Researcher: The target is an SMP-30/gluconolactonase/LRE family protein from Actinomycetes.

Target sequence: MYRPAGLSLRNRSRRREFDHPPSRRPDRHGRRGPDIPNGIAISGDGRTLVVAESFRAPRTRLTAFTVTDDGALTDQRVFAEFGSTDTESIDGIGIDSEGAVWAAFPWIGEFRRVREGGEVTDVIRIEPDAAYPDGGTFAVDAILGGPEMRTLYLLISDTSPERLVNGFDTTGRIEAIEVEVAGIRD

Starting binder: GIDINDPEKYRLFMKKYRIIEREALKIALEKSLKDGGDYIVIIEEFFEEDGKYIADVKIGDEEWEFIFN

The two are predicted to dock like this:
């Protein structure tokens, strides 16, 4: 578990506090809730690490590693492959209790549940036919939570490249859907 | 505010934006889970200054500053 290096944040609506939340908490053991960084997830038994690789390959890939008892990474393998990194890039991922991965595909506006080997068992599209250029809606992350760990929270951005470049406001929102396979309680 | 004709700067700008937005949405989710409220994230400003990427972000009624260094 980690967070992006070099990112600091401050809540200006509170007096001088939270200059670096959660930077004041020194390691991952002091955290609760959904604190898995985008593009990385670990299975419930702690033995499988999955990372999203959209940067250095011609195709988007989820890569898996076996985590040994002493924390080393071994057995690097392809969990799944997808299309071009220009169109099927992946942002956030979450892993469920069966080891399948919910992946957010920002540019095409959907979330996919993927088993190791590449089978896509579920697809959630943010809007019917919604992958449009202007005023697009982007899938940012998918996080399992709720009392039974069966609520999939969909983190969604409503923006466009034109709006971002021109400094206009952009909005983000959260939607929720109930799913059959529970996530992993911390 | 960036030069869209510089592909490297544009790509880095967008990468920082996506990370900031995701972190803001995670904070919004955490707050929503604690109090049951609906939290909308608004990125009011996002710019680069002296090698830092700075965002003014509204999470519900709270104002936040995100700095990527």
């Amino acid at each position: 578990m980690y967070r992006p290096a070099g990112l600091s944040l401050r809540n200006r609506s509170r007096r001088r506090e939270f200059d670096h939340p959660p930077s004041r908490r020194p390691d991952r053991h002091g955290r609760r809730g959904p604190d898995i960084p985008n593009g990385i997830a670990i299975s419930g038994d702690g033995r499988t690490l999955v990372v999203a690789e959209s940067f250095r390959a011609p195709r988007t890939r989820l890569t898996a590693f076996t985590v040994t008892d002493d924390g080393a990474l071994t057995d690097q393998r392809v969990f799944a492959e997808f299309g071009s990194t220009d169109t099927e890039s992946i942002d956030g991922i979450g892993i469920d209790s069966e080891g399948a991965v919910w992946a957010a595909f920002p540019w095409i506006g959907e979330f996919r549940r993927v088993r190791e080997g590449g089978e896509v068992t579920d697809v959630i599209r943010i809007e019917p036919d919604a992958a449009y250029p202007d005023g697009g809606t982007f899938a940012v992350d998918a996080i399992l939570g709720g009392p039974e760990m069966r609520t999939l929270y969909l983190l969604i951005s409503d923006t466009s490249p034109e709006r971002l470049v021109n400094g206009f406001d952009t909005t983000g929102r959260i939607e929720a859907i109930e799913v059959e396979v529970a996530g992993i309680r911390d | 505010g960036i030069d869209i004709n510089d592909p490297e700067k544009y790509r880095l700008f967008m990468k920082k934006y996506r990370i900031i937005e995701r972190e803001a949405l995670k904070i919004a989710l955490e707050k929503s889970l604690k109090d049951g409220g609906d939290y909308i994230v608004i990125i009011e400003e996002f710019f680069e200054e002296d090698g830092k990427y700075i965002a003014d972000v509204k999470i519900g009624d709270e104002e936040w500053e995100f700095i990527f260094n």

Modeller: All structures and shifts in binding described here are computed, and none has been checked by measurement.

Researcher: The first variant is Asp56Phe. The binder's Asp56, on strand 2, forms a salt bridge with target Arg12. What happens?

Modeller: The change is predicted to strengthen binding, so this becomes the parent sequence. Phe56 only grazes Arg12, but the binder shifts and strand 3 gains contacts with target Arg14 and Phe18. That repositioning may matter more than the ring's own contact.

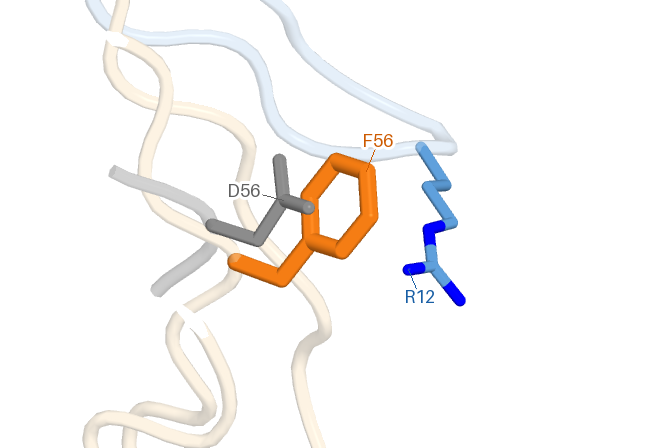
Asp56Phe beside target Arg12, with the old side chain gray, the new one orange and target residues blue. The close-ups each come from a single predicted structure, whose polar contacts are dashed; the text goes by what most predictions agree on, which may be fewer bonds.

Researcher: And Tyr17Lys/Phe68Glu? Tyr17, on helix 1, lies against target Thr159 and Leu164 and hydrogen-bonds to Thr170. Phe68, on strand 3, brushes target Phe18.

Modeller: Together they are predicted to weaken binding greatly. Lys17 keeps the hydrogen bond but loses the packing, while Glu68 rests against Phe18. Replacing aromatic rings with charges probably suits these nonpolar neighbours poorly, though either change could dominate.

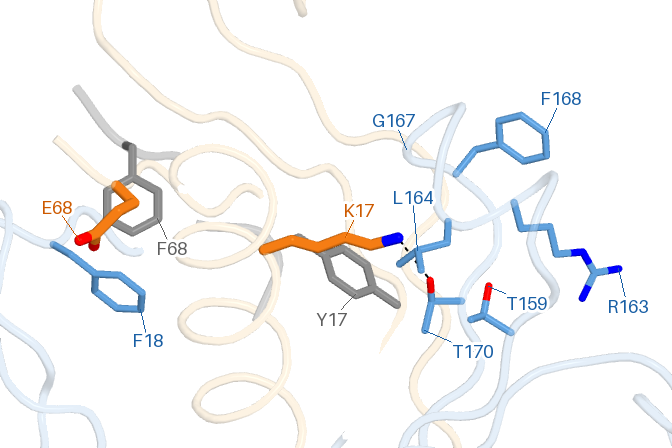
Tyr17Lys/Phe68Glu, with target Phe18, Thr159, Leu164 and Thr170.

Researcher: What about Arg11Glu/Glu21Met/Ile67Val? On the helix, Arg11 sits near the like-charged target Arg32, and Glu21 touches target Val140 and hydrogen-bonds to Ser157. Ile67 touches target Glu17 and pairs with Phe18's backbone.

Modeller: This variant is predicted to strengthen binding, and all three changes carry forward. Met21 nestles against target Ser157, Thr171 and Gly172, while Glu11 and Val67 have no lasting contacts. Better packing and relief of repulsion are both plausible contributors.

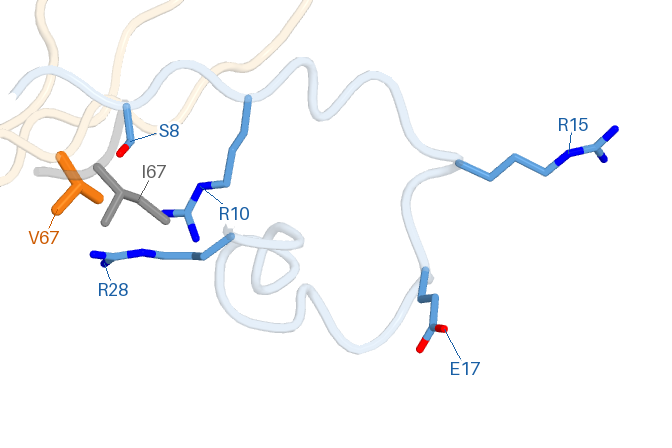
Ile67Val, with target Ser8, Arg10, Arg15 and Glu17.

Researcher: Met21Glu/Ile42Thr alters that methionine, along with Ile42 on strand 1, which rests on target Asp169.

Modeller: The pair is predicted to weaken binding sharply. Glu21 regains its hydrogen bond to target Ser157 but gives up Thr171 and Gly172, and Thr42 hardly reaches the target. This suggests that nonpolar packing matters at one or both positions.

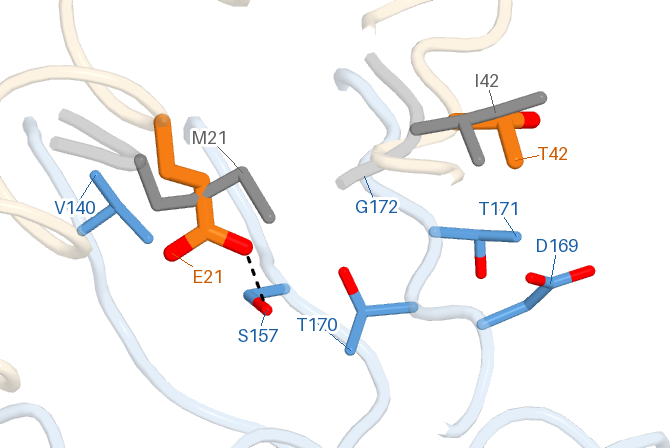
Met21Glu/Ile42Thr, with target Ser157, Asp169, Thr171 and Gly172.

Researcher: How does Leu25His fare? The helix's Leu25 sits against target Leu155, Gly172, Arg173 and Ile174.

Modeller: It is predicted to weaken binding severely, and no reliable bound arrangement emerges. With no new contacts to examine, I can only infer that a rigid, polar ring fits this largely hydrophobic patch badly.

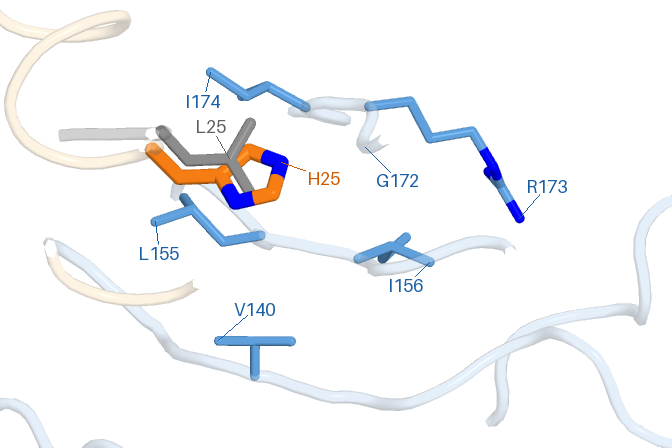
Leu25His, with target Leu155, Gly172, Arg173 and Ile174.

Researcher: And Glu63Thr? Glu63, on strand 3, only skims target Arg12, Ser13, Arg14 and Arg16.

Modeller: Predicted binding is essentially unchanged, so the parent sequence stays. The binder shifts and Thr63 settles against Ser13. Despite the nearby arginines, the negative charge seems dispensable.

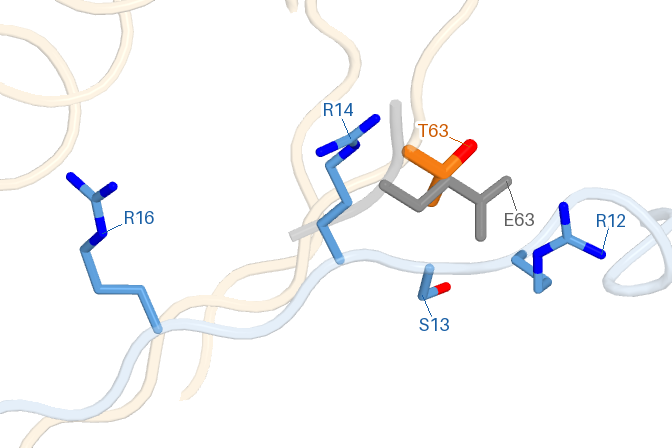
Glu63Thr, with target Arg12, Ser13, Arg14 and Arg16.

Researcher: Arg18Lys/Glu63Trp changes that glutamate too. The helix's Arg18 forms a salt bridge with target Asp91 and contacts Pro106, Trp107, Phe138 and Val140.

Modeller: These changes are predicted to weaken binding. The binder moves, and Trp63 lies against target Arg12 with a backbone hydrogen bond. Lys18 keeps Asp91 and Trp107 but loses the other three. Arginine's broad, flat tip may supply packing that lysine cannot, although the tryptophan could share the blame.

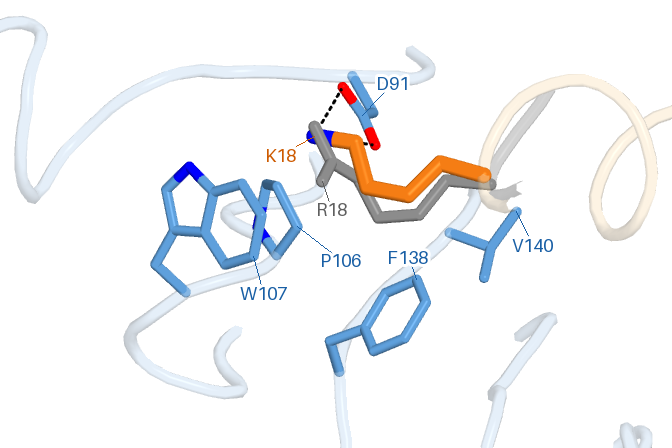
Arg18Lys, with target Asp91, Pro106, Trp107, Phe138 and Val140.

Researcher: What does Arg22Ser/Ile40Asp do? Arg22, on the helix, touches target Val140 and Asp141 and hydrogen-bonds to Asn38's backbone. Ile40, in a loop, grazes target Gly172.

Modeller: It is predicted to strengthen binding and becomes the parent sequence. Ser22 keeps Val140 and hydrogen-bonds to Asp141, while Asp40 has no stable partner. The helix also gains contacts with target Ile36 and Pro161. A smaller residue may let it seat better, but serine's contribution is not isolated.

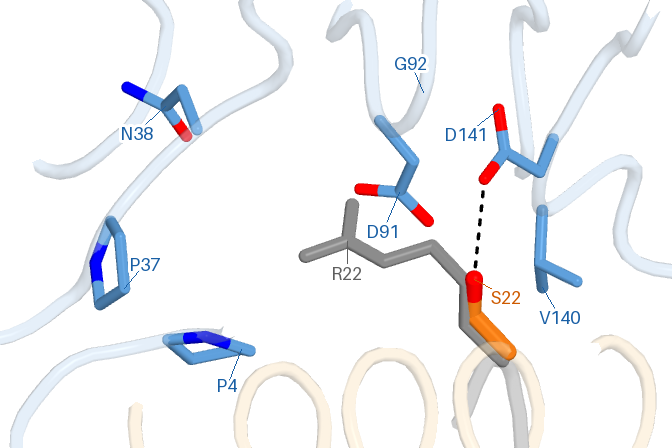
Arg22Ser, with target Asn38, Val140 and Asp141.

Researcher: Next is Glu23Gly/Ile43Tyr. The helix's Glu23 leans on target Pro4 and Leu7, and Ile43, on strand 1, pairs with target Thr170's backbone.

Modeller: That combination is predicted to weaken binding substantially. Tyr43 keeps the pairing and reaches target Leu164, but Gly23 loses its contacts, and the binder shifts, shedding other helix contacts. Glycine may destabilize the helix, or the bulky tyrosine may displace it.

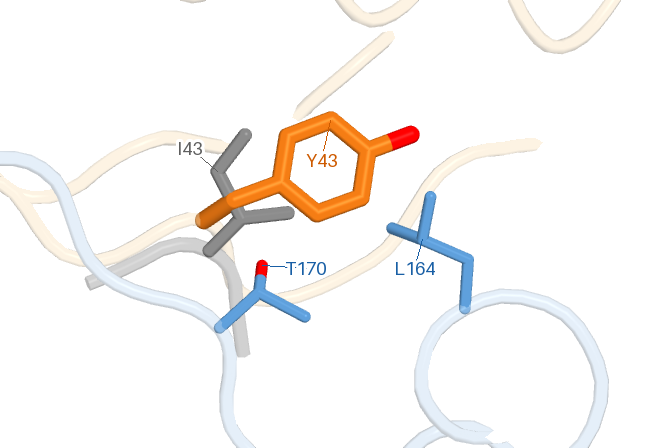
Ile43Tyr, with target Leu164 and Thr170.

Researcher: And Leu25Gln/Glu63Pro/Asn69Met? Leu25 occupies the patch at target Leu155 and Ile174. Glu63 and the terminal Asn69 make backbone hydrogen bonds to target Arg12 and Gly6, respectively.

Modeller: The trio is predicted to weaken binding. Pro63 and Met69 keep those bonds and add packing. Gln25 retains most of leucine's contacts and hydrogen-bonds to the backbone of target Ile156 and Arg173. Those bonds may not repay burying a polar group, and proline could also strain the strand.

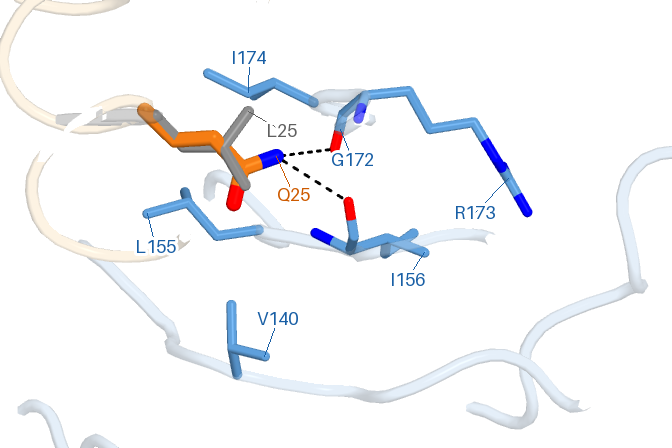
Leu25Gln, with target Leu155, Ile156, Arg173 and Ile174.

Researcher: What about Phe13Trp/Phe56Gln? The helix's Phe13 touches target Leu164, and Phe56 now lies against target Arg12.

Modeller: Binding is predicted to hold roughly steady, and neither change is kept. Trp13 meets target Pro161 and Val165, while Gln56 loses contact. Either the effects offset each other or position 56 does not specifically need a ring.

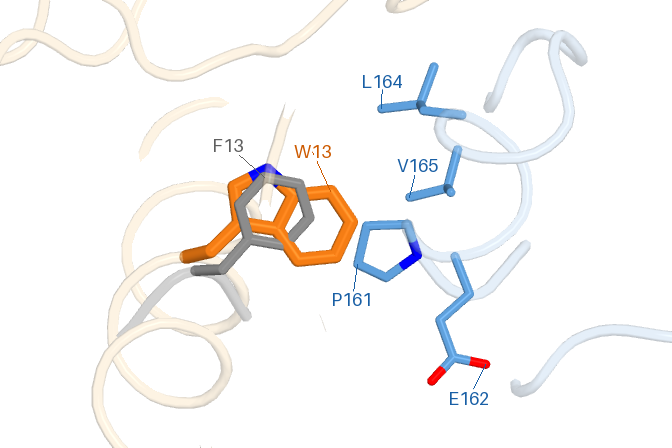
Phe13Trp, with target Pro161, Leu164 and Val165.

Researcher: And Glu65Gln? Glu65, on strand 3, touches target Arg10 and Arg12, with both a salt bridge and backbone pairing to Arg10.

Modeller: The prediction shows no real difference, so it is not adopted. The binder shifts, and Gln65 pairs with the backbone of target Arg14 and Arg16 and hydrogen-bonds to Arg15. This arginine-rich stretch appears to offer alternative pairings.

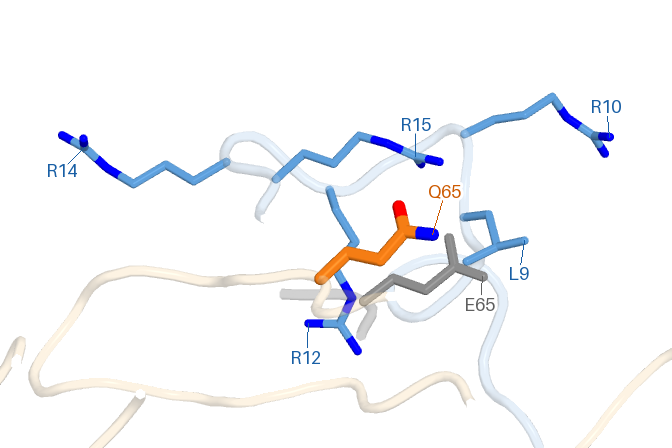
Glu65Gln, with target Arg10, Arg12, Arg14 and Arg15.

Researcher: How about Lys15Tyr? The helix's Lys15 contacts target Ile36 and Phe55, hydrogen-bonds to Asn38 and forms a salt bridge with Asp91.

Modeller: It is predicted to leave binding about the same, and lysine stays. Tyr15 rests on Asn38 and Phe55, while the binder's Glu11 gains a salt bridge with target Arg56. These may compensate for the lost interactions.

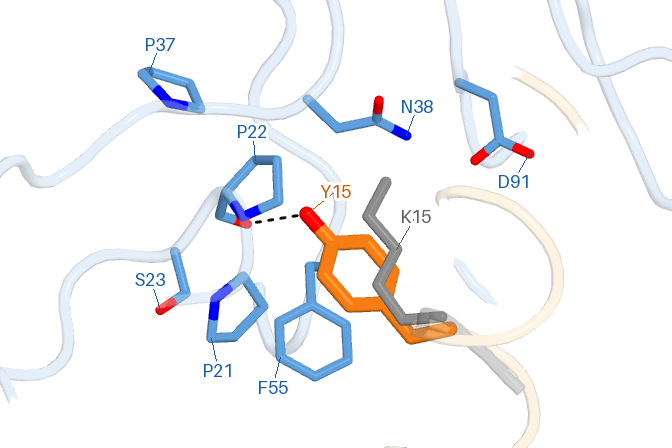
Lys15Tyr, with target Asn38, Phe55 and Asp91.

Researcher: Leu29Val/Glu65Tyr alters the glutamate paired with target Arg10, plus the helix's Leu29, which touches target Ile143, Tyr153 and Ile174.

Modeller: The two are predicted to weaken binding. Val29 keeps the same neighbours, Tyr65 retains only packing against Arg10, and the binder shifts. Since Gln65 was tolerated, lost charge alone is an unlikely explanation. Tyrosine's bulk or valine's poorer fit in a helix may matter.

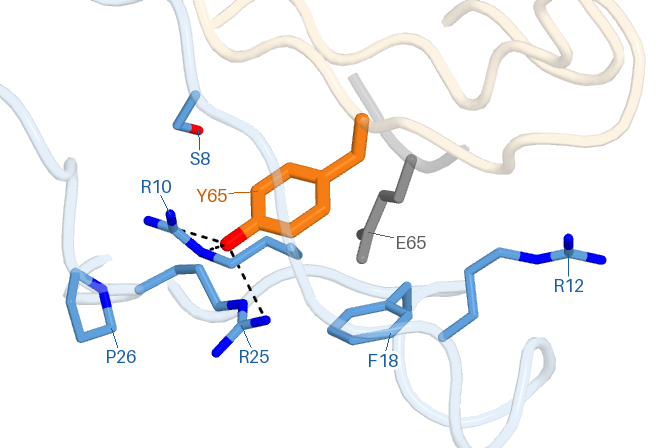
Glu65Tyr, with target Arg10 and Arg12.

Researcher: And Asp61His/Val67Ile? Asp61, in a loop, has no regular target partner, while Val67 now pairs with target Ser8's backbone.

Modeller: No appreciable change in binding is predicted, so the parent sequence stands. His61 brushes target Arg12, and as the binder shifts, Ile67 pairs with target Arg16 and Phe18. One strand pairing again seems to substitute for another.

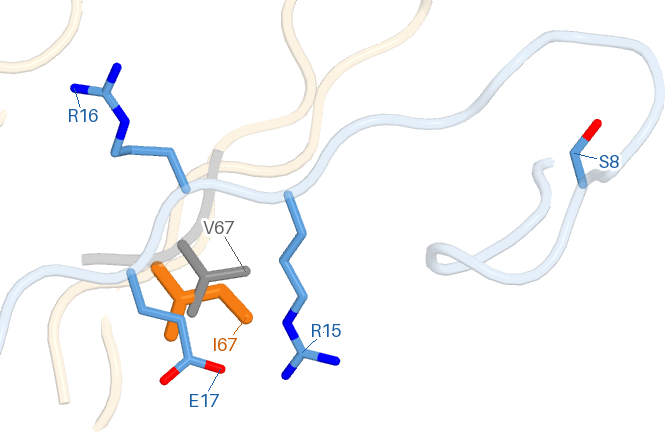
Val67Ile, with target Ser8, Arg15, Arg16 and Glu17.

Researcher: What about Leu12Ile/Leu25Thr/Leu33Val, all on the helix? Leu12 touches target Ile36 and Phe55, Leu25 sits in its hydrophobic patch, and Leu33 meets target Tyr153.

Modeller: They are predicted to weaken binding heavily. Ile12 contacts target Arg56 instead, Thr25 keeps only Leu155 and Ile174, and Val33 scarcely reaches Tyr153. All three new residues branch close to the backbone, which probably costs both reach and helix stability.

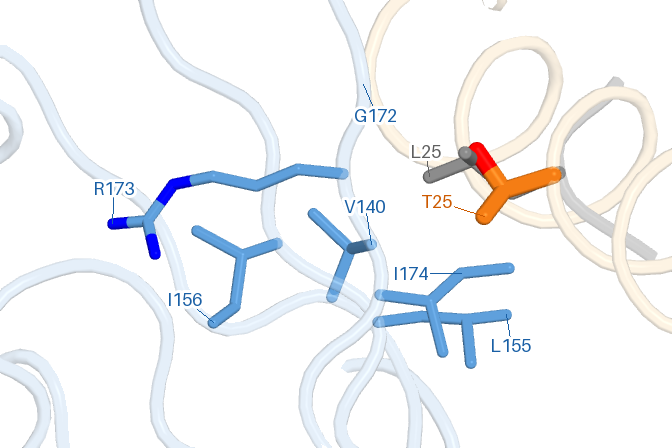
Leu25Thr, with target Leu155, Gly172, Arg173 and Ile174.

Researcher: Which design is best overall?

Modeller: The one carrying Arg11Glu/Glu21Met/Arg22Ser/Ile40Asp/Asp56Phe/Ile67Val. It is predicted to bind far more strongly than the starting binder, with a confidently modelled interface.

Final binder: GIDINDPEKYELFMKKYRIIMSEALKIALEKSLKDGGDYDVIIEEFFEEDGKYIAFVKIGDEEWEFVFN

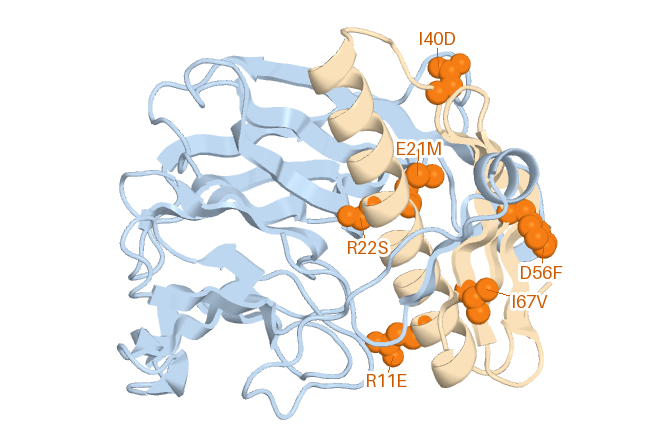
The final complex, with the target pale blue, the binder pale orange and side chains that differ from the start as orange spheres.

Researcher: So what does this target want from a binder?

Modeller: The predictions favor a closely packed helix flanked by strands that pair with the target's backbone. The clearest requirement is the binder's Leu25, against target Leu155 and Ile174, since every polar replacement came with weaker predicted binding.

Evidence from combined changes also favors aromatic Tyr17 by target Leu164, Arg18 between target Asp91 and Trp107, nonpolar Met21 by target Thr171, small Ser22 by target Asp141, and leucines at binder positions 12, 29 and 33. Strand 1 appears to suit isoleucines at 42 and 43, while strand 3 accepts some substitutions and alternative pairings.

The predictions argue against putting glycine or branching near the backbone on the helix's contact face, and against trading its hydrophobic packing for buried polar groups, even when those add hydrogen bonds.